# Nanobody design review: a bacterial GYD domain-containing protein

Target, a bacterial GYD domain-containing protein: MATYVILAKFTDQGIKTVKNTPKRAAQVAEMATGFGCKVTNVYWTLGEYDVVVTLDAPDDQSLCALGMAIGAQGNVHTQTLRAFTKDEIGAIVAKLP

Starting nanobody, numbered sequentially along the chain: QVQLQESGGGLVQAGGSLRLSCAGSGRGFGIRMMAWFRQAPGKEREFVSSISGGGSSTVYRDSVKGRFTIARDNAANAVYLQMNSLKPEDTAVYYCAAIDVEELKLYWGQGTQVTVSS

The predicted pose of the binder on its target:
Amino acid sequence: MATYVILAKFTDQGIKTVKNTPKRAAQVAEMATGFGCKVTNVYWTLGEYDVVVTLDAPDDQSLCALGMAIGAQGNVHTQTLRAFTKDEIGAIVAKLP
Amino acid sequence: QVQLQESGGGLVQAGGSLRLSCAGSGRGFGIRMMAWFRQAPGKEREFVSSISGGGSSTVYRDSVKGRFTIARDNAANAVYLQMNSLKPEDTAVYYCAAIDVEELKLYWGQGTQVTVSS
């Protein structure tokens, strides 16, 4: 399992139907489980991005397939970050000379 | 709609094997991504394994990798979970699910009980 952060901006369609955003997020979290992914947190944010999602995925292909399924709904444009937990970053830093 | 029915559960000793079956009906079974989930008493339902519509891509929960194998037979409209080297921690109700990407939801079977005794 690997950790990812998704930064999302509403499309025109997404913002015009924004009253649905809590229900859409719940539906996405449920569907994500079918891809082996687990949504851990969802935040609606002020600033450049409208939604920030944290999730775990078994591999990049599963995360990518989920991202395409979400994007195909037409409500958000996303940017995905591969993230490292505290323990993971500790192991990575230990590789430094 | 999609209708799913699991079978093949039962009582088995630790180290034993079971094969679960999921019989599906409805249009487009062979193109749907299918998955197995399980739920132990007092716990949340958790992902076990999934398989693509064509059967060429599989995903496993880490704790079952190497012990469980998902397969499908699209001619029979069936998905299987071969469970080897069973542990008491595998005791749960096992659910088959069909993934509906367009509707952003899963369709669930009714579940089959698996009990692994020590």
């Amino acid at each position: 399992m690997a950790t990812y952060v998704i930064l999302a901006k509403f499309t025109d369609q997404g913002i015009k139907t924004v009253k649905n955003t809590p229900k859409r997020a719940a539906q996405v979290a449920e569907m994500a489980t079918g891809f082996g992914c687990k949504v851990t947190n969802v935040y609606w944010t002020l600033g450049e991005y409208d939604v920030v999602v944290t999730l775990d995925a078994p591999d990049d292909q599963s995360l990518c397939a989920l991202g395409m399924a979400i994007g195909a709904q037409g409500n958000v444009h996303t940017q995905t970050l591969r993230a490292f937990t505290k323990d993971e970053i500790g192991a990575i830093v230990a590789k430094l000379p | 709609q999609v209708q799913l029915q699991e079978s093949g559960g039962g009582l088995v000793q630790a180290g034993g094997s079971l094969r679960l079956s999921c019989a599906g009906s409805g249009r487009g079974f062979g193109i749907r991504m299918m998955a197995w989930f399980r739920q132990a008493p007092g716990k949340e339902r958790e992902f076990v394994s999934s398989i693509s519509g064509g059967g060429s891509s599989t995903v496993y929960r880490d704790s079952v990798k190497g012990r469980f194998t998902i397969a499908r037979d699209n001619a029979a409209n069936a998905v299987y979970l071969q469970m080897n080297s069973l542990k008491p921690e595998d005791t749960a109700v096992y659910y088959c699910a069909a993934i509906d990407v367009e509707e952003l939801k899963l369709y669930w079977g009714q579940g089959t009980q698996v009990t692994v005794s020590s």

Every structure and binding effect described here was computed, not measured.

## Design 1

After mutation of valine 101 to leucine and leucine 104 to glutamine in the binder's CDR3, the predicted complex was far less stable. Val101 had rested against target Met31 and Ala69, and Leu104 against target Gln27, Met31 and Gln73. The variant could not be placed reliably, and neither mutation could be blamed alone.

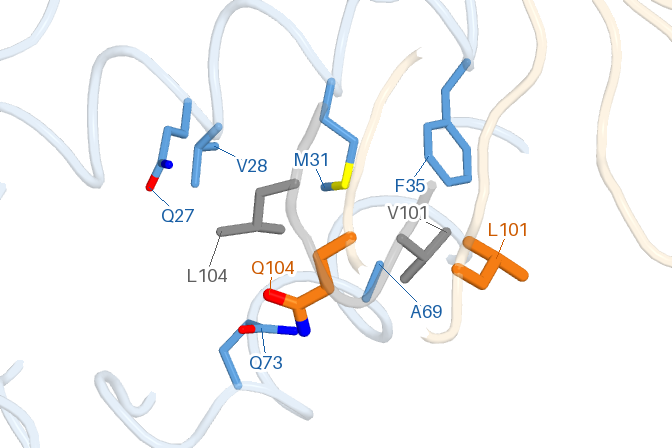
Valine 101 to leucine and leucine 104 to glutamine on the earlier pose (old side chains gray, new orange), with target Gln27, Met31, Ala69 and Gln73 in blue. Dashes in these pictures mark polar contacts in a single prediction; the text counts only contacts that most of the models share.

## Design 2

Applied to the incumbent, still the starting nanobody, leucine 104 to proline strongly disfavored predicted binding. No dependable binding mode emerged. Proline probably could not match leucine's reach across target Gln27, Met31 and Gln73, and may also have bent the loop.

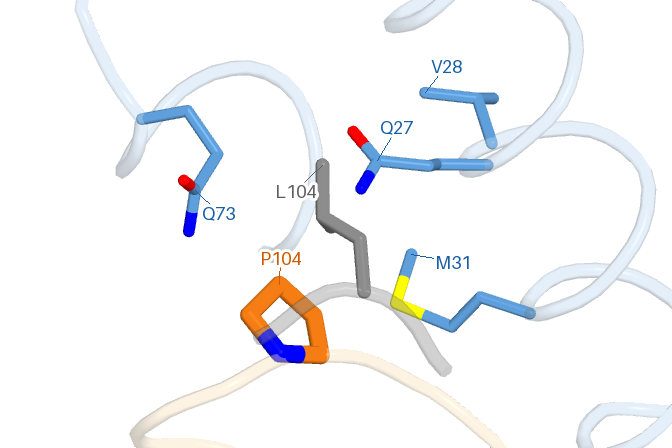
Leucine 104 to proline on the earlier pose, with target Gln27, Val28, Met31 and Gln73.

## Design 3

For glutamate 102 to tyrosine in CDR3, the computed change in binding was a decrease. Glu102 had only grazed target Gln73, and the tyrosine's placement was uncertain, so the contacts did not explain the loss.

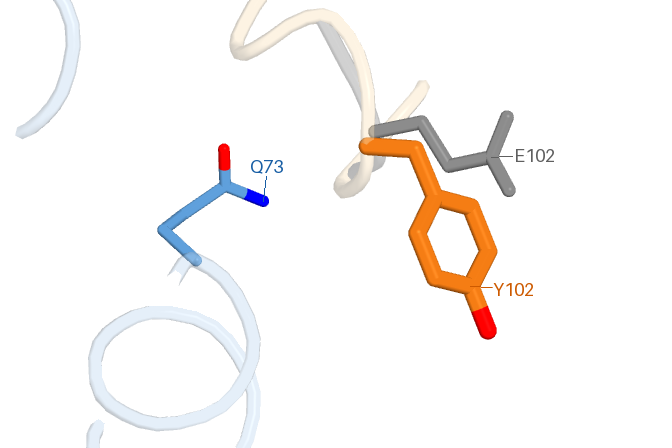
Glutamate 102 to tyrosine, beside target Gln73.

## Design 4

With isoleucine 99 to aspartate in CDR3, the modelled hold on the target was far looser than the incumbent's. Ile99 had covered target Gly34, where the lack of a side chain exposes the helix backbone. Burying a charge there was probably costly, though no trustworthy arrangement confirmed it.

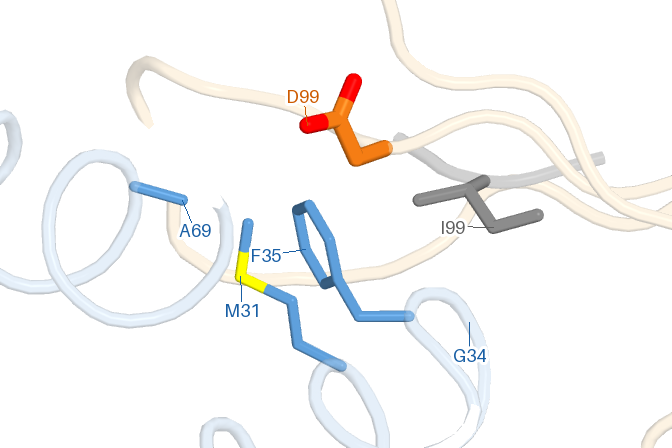
Isoleucine 99 to aspartate, with target Met31, Gly34, Phe35 and Ala69.

## Design 5

The variant with valine 59 to tyrosine and leucine 104 to proline looked like a far worse binder in prediction. Val59 in CDR2 had leaned on Pro58 in a target loop, and the new contacts were unresolved. Proline 104 had already caused a large loss alone, which obscured the tyrosine's effect.

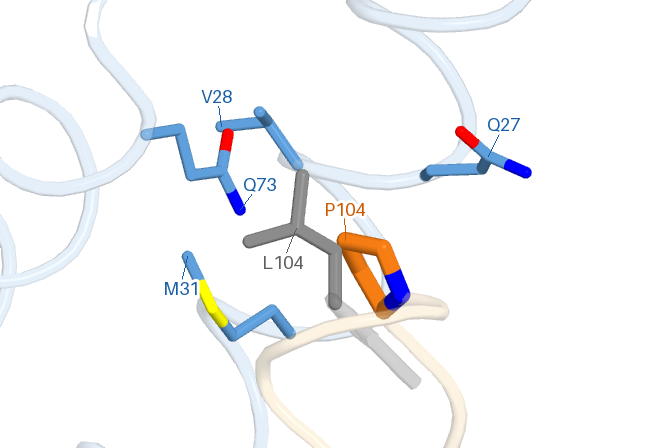
Leucine 104 to proline, with target Gln27, Val28, Met31 and Gln73.

## Design 6

Following methionine 33 to valine and leucine 104 to isoleucine, the computed complex was much less stable, and its geometry doubtful. Met33 in CDR1 had lain against target Phe35, and Leu104 against target Gln27, Met31 and Gln73. Both replacements branch nearer the backbone, so either may have fitted poorly despite remaining hydrophobic.

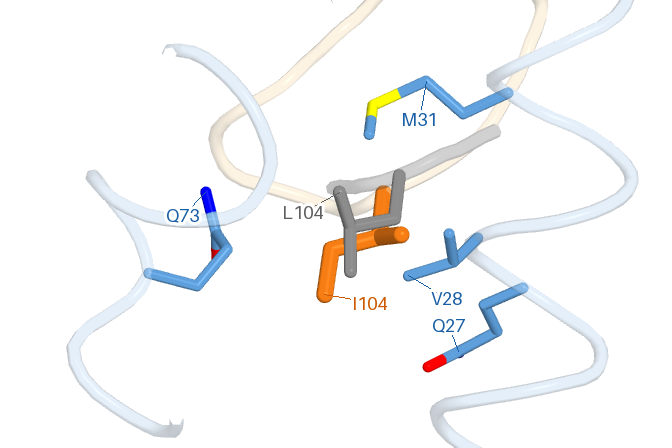
Leucine 104 to isoleucine, with target Gln27, Val28, Met31 and Gln73.

## Design 7

Isoleucine 99 to proline heavily disfavored modelled binding. No credible interface replaced the one in which Ile99 met target Gly34. Proline is nonpolar but lacks a backbone amide hydrogen, and it may have distorted the base of CDR3.

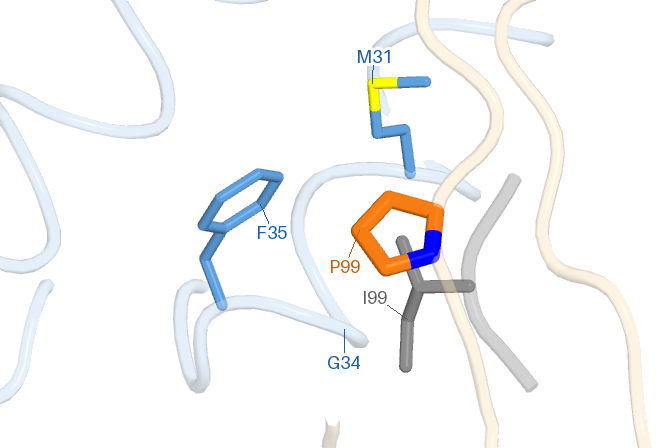
Isoleucine 99 to proline, near target Met31, Gly34 and Phe35.

## Design 8

Valine 59 to threonine with isoleucine 99 to aspartate brought a large decrease in predicted binding. The nonpolar partners of target Pro58 and Gly34 both became polar, and the binder's position was left unclear. The aspartate, damaging by itself, could account for the result.

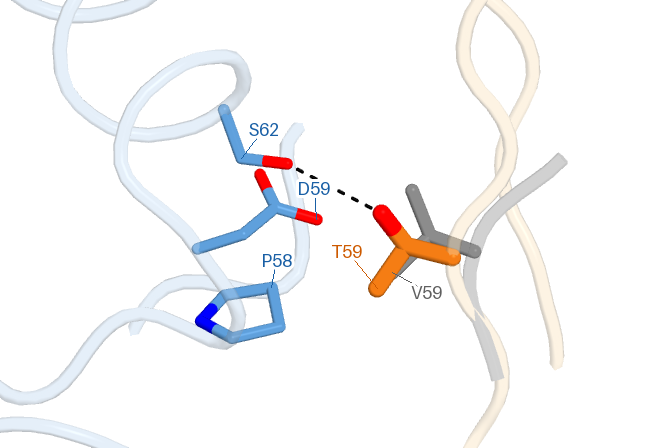
Valine 59 to threonine, with target Pro58, Asp59 and Ser62.

## Design 9

With valine 101 to isoleucine and leucine 106 to tryptophan, the predicted hold was much looser than the incumbent's. In CDR3, Val101 had met target Met31 and Ala69, and Leu106 target Glu30 and Met31. Extra bulk around the methionine may have crowded the interface, but no reliable structure showed this.

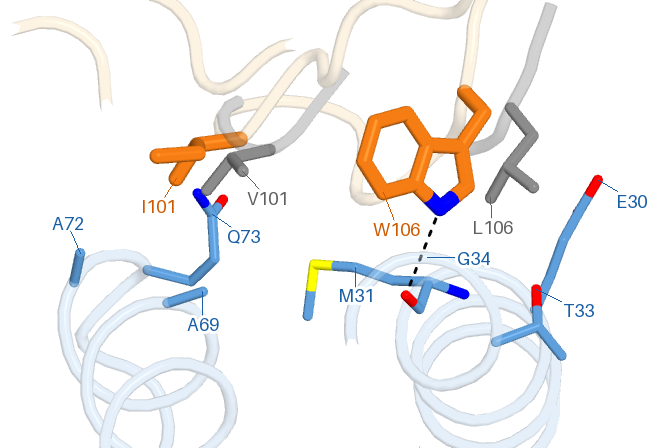
Valine 101 to isoleucine and leucine 106 to tryptophan, with target Glu30, Met31 and Ala69.

## Design 10

Serine 50 to glycine with leucine 106 to asparagine gave a much poorer predicted binder. Ser50 in CDR2 had only brushed target Gly34, whereas Leu106 had pressed against target Glu30 and Met31. Losing the leucine's nonpolar surface was a plausible cause, although the mutations were not separated and the new contacts were uncertain.

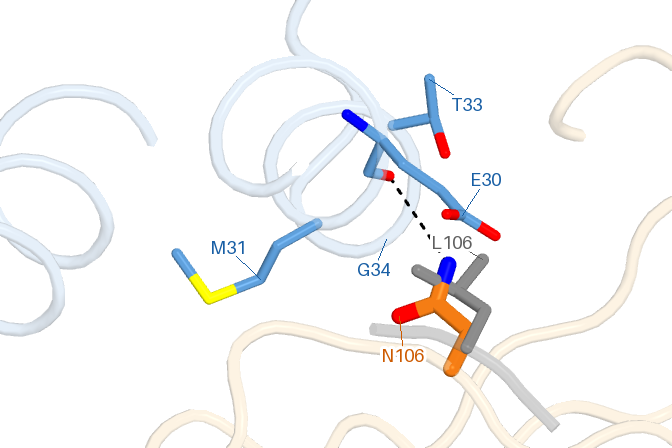
Leucine 106 to asparagine, with target Glu30, Met31, Thr33 and Gly34.

## Design 11

Following valine 59 to leucine and glutamate 103 to threonine, the modelled complex was far less stable. Val59 had sat against target Pro58, while Glu103 in CDR3 had scarcely reached target Gln27. The variant had no convincing placement, and the old contacts did not explain so large a loss.

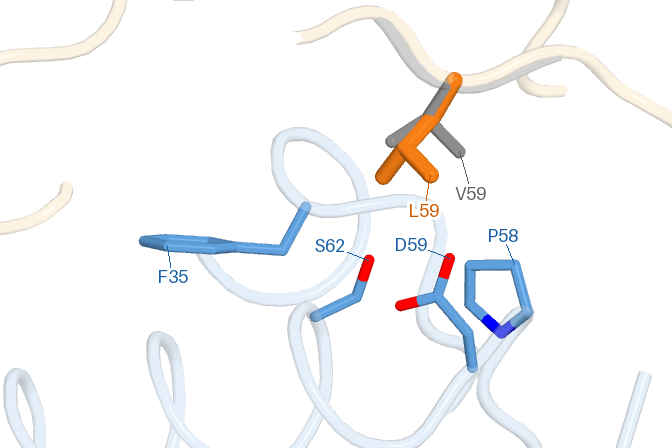
Valine 59 to leucine on the earlier pose, with target Phe35, Pro58, Asp59 and Ser62.

## Design 12

Applied to the incumbent, valine 101 to threonine favored predicted binding and was carried forward. Thr101 kept valine's contacts with target Met31 and Ala69, added target Phe35, and formed a backbone hydrogen bond to target Gln73. Threonine is close to valine in size and shape, so it may have let the loop settle differently without crowding. These gains apparently outweighed the loss of packing between binder Leu106 and target Met31.

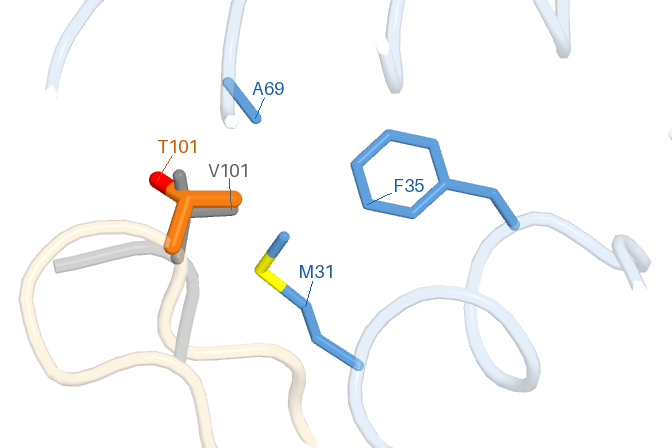
Valine 101 to threonine, with target Met31, Phe35 and Ala69.

## Design 13

For alanine 35 to tyrosine with isoleucine 99 to valine, computed binding decreased sharply from that of the new incumbent. Binder Ala35 in CDR1 had lightly touched target Gly34, which Ile99 also covered. The variant's arrangement was unresolved, but an aromatic ring may have been too large for that space.

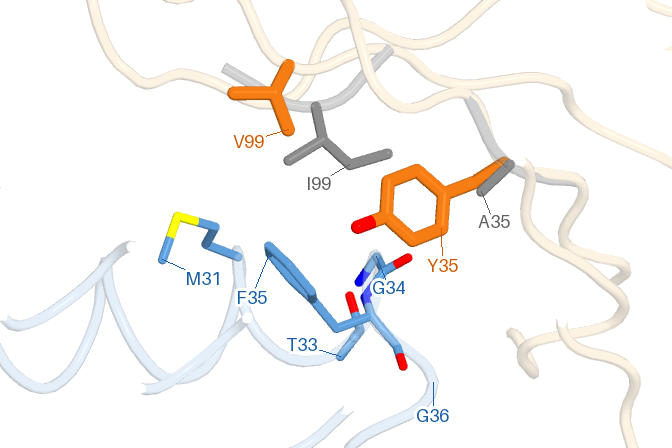
Alanine 35 to tyrosine and isoleucine 99 to valine on the earlier pose, with target Met31, Gly34 and Phe35.

## Design 14

With glycine 30 to serine and isoleucine 99 to valine, the predicted hold was firmer than the incumbent's, and both mutations were kept. Binder position 30 in CDR1 made no lasting target contact before or after, and Val99 covered target Gly34 as isoleucine had. The contacts did not explain the gain or assign it to either mutation. Valine's acceptance here did point to the tyrosine as the problem in design 13.

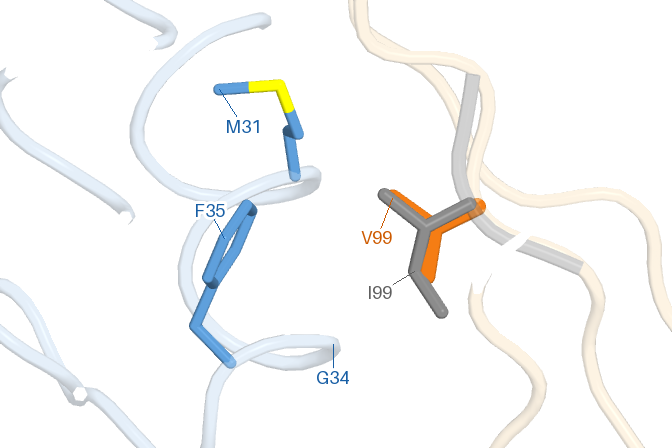
Isoleucine 99 to valine, with target Met31, Gly34 and Phe35.

## Design 15

The variant with methionine 33 to isoleucine and leucine 104 to histidine looked like a far weaker binder in prediction, with no clear orientation. Met33 had contacted target Phe35, and Leu104 target Gln27, Met31 and Gln73. A flat, polar ring probably substituted poorly for leucine, though the isoleucine may have contributed.

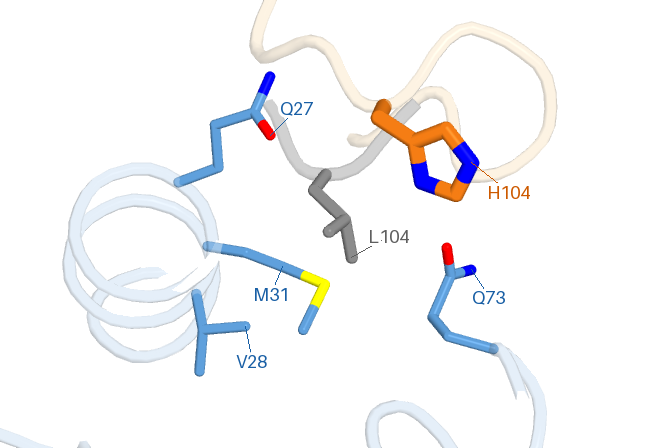
Leucine 104 to histidine on the earlier pose, with target Gln27, Val28, Met31 and Gln73.

## Design 16

Following alanine 35 to phenylalanine, the predicted complex was much less stable and could not be positioned with confidence. This isolated an aromatic mutation at that binder position. Alanine's marginal contact with target Gly34 probably marked a tight gap with no room for a ring.

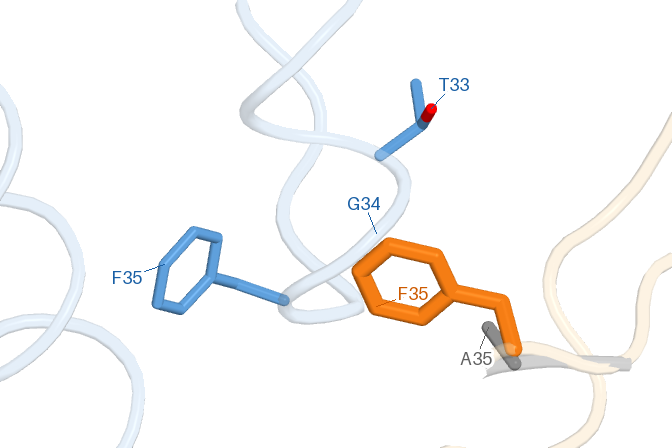
Binder alanine 35 to phenylalanine on the earlier pose, with target Thr33, Gly34 and Phe35.

## Design 17

Together, isoleucine 31 to threonine and methionine 33 to arginine in CDR1 favored computed binding, and both joined the incumbent. Binder position 31 had no persistent target contact in either form. Arg33 still lay against target Phe35, which binder Val99 now reached too. Like methionine, arginine has a long, flexible stem that suits an aromatic face, but neither mutation could take sole credit.

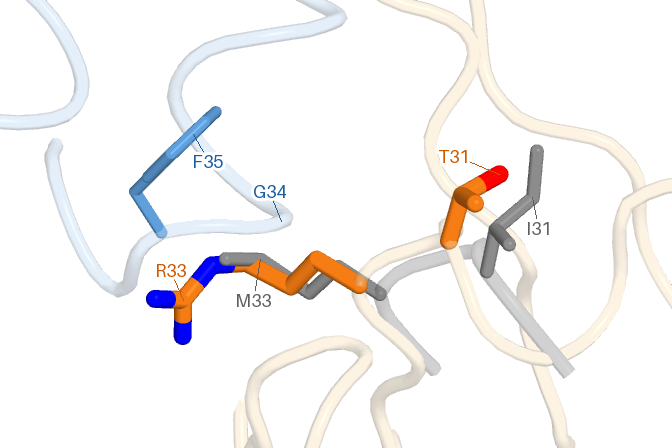
Isoleucine 31 to threonine and methionine 33 to arginine, with target Gly34 and Phe35.

## Design 18

For glutamate 103 to leucine, there was essentially no change in predicted binding, and the incumbent stayed. Both side chains merely skimmed target Gln27, suggesting that a hydrophobic residue had little to bury there. Binder Val99 lost its contact with target Phe35 at no evident net cost.

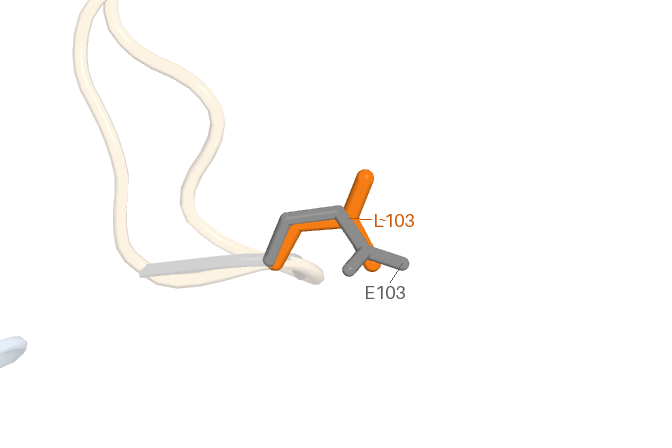
Glutamate 103 to leucine, with no target residue near enough to draw.

## Design 19

With aspartate 100 to glycine and leucine 106 to phenylalanine, the modelled hold was far looser than the incumbent's. Asp100 had grazed target Met31, against which Leu106 was again packed in the incumbent. Glycine may have loosened CDR3, or the ring may have crowded the methionine; the variant's structure was too uncertain to tell.

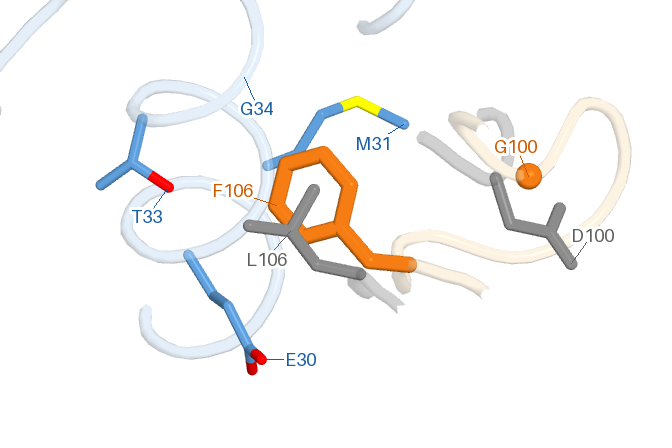
Aspartate 100 to glycine and leucine 106 to phenylalanine, with target Glu30, Met31, Thr33 and Gly34.

## The final design and what the target wants

The best overall was design 17: QVQLQESGGGLVQAGGSLRLSCAGSGRGFSTRRMAWFRQAPGKEREFVSSISGGGSSTVYRDSVKGRFTIARDNAANAVYLQMNSLKPEDTAVYYCAAVDTEELKLYWGQGTQVTVSS

It carried Ser30, Thr31, Arg33, Val99 and Thr101, and was predicted to bind far better than the starting nanobody, with moderate confidence in its interface.

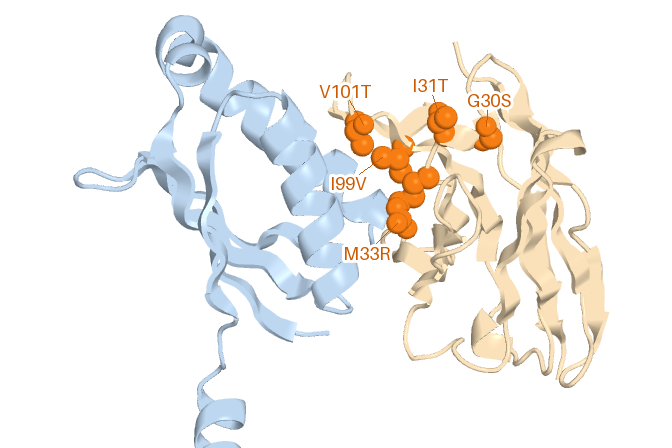
The final complex, with the target pale blue, the binder pale orange and the mutated side chains as orange spheres.

The predictions favored a close, largely nonpolar fit of CDR3 against the target helix spanning Gln27 to Phe35. Binder Val99 covered target Met31, Gly34 and Phe35, and Thr101 met target Met31, Phe35 and Ala69; compact, branched side chains suited both positions. Leucine was favored at binder position 104, against target Gln27, Val28, Met31 and Gln73, and at 106, against target Met31, though 106 was only changed in pairs. Backbone hydrogen bonds joined binder Thr101 and Glu102 to target Gln73.

Outside CDR3, the predictions favored a long, flexible side chain at binder position 33 against target Phe35, and valine at 59 against target Pro58, both on the evidence of paired mutations. Framework Phe37 and Phe47, never varied, rested on target Thr33 and Gly36. The predictions most clearly disfavored aromatic rings at binder position 35, aspartate or proline at 99 and proline at 104, with a smaller penalty for tyrosine at 102.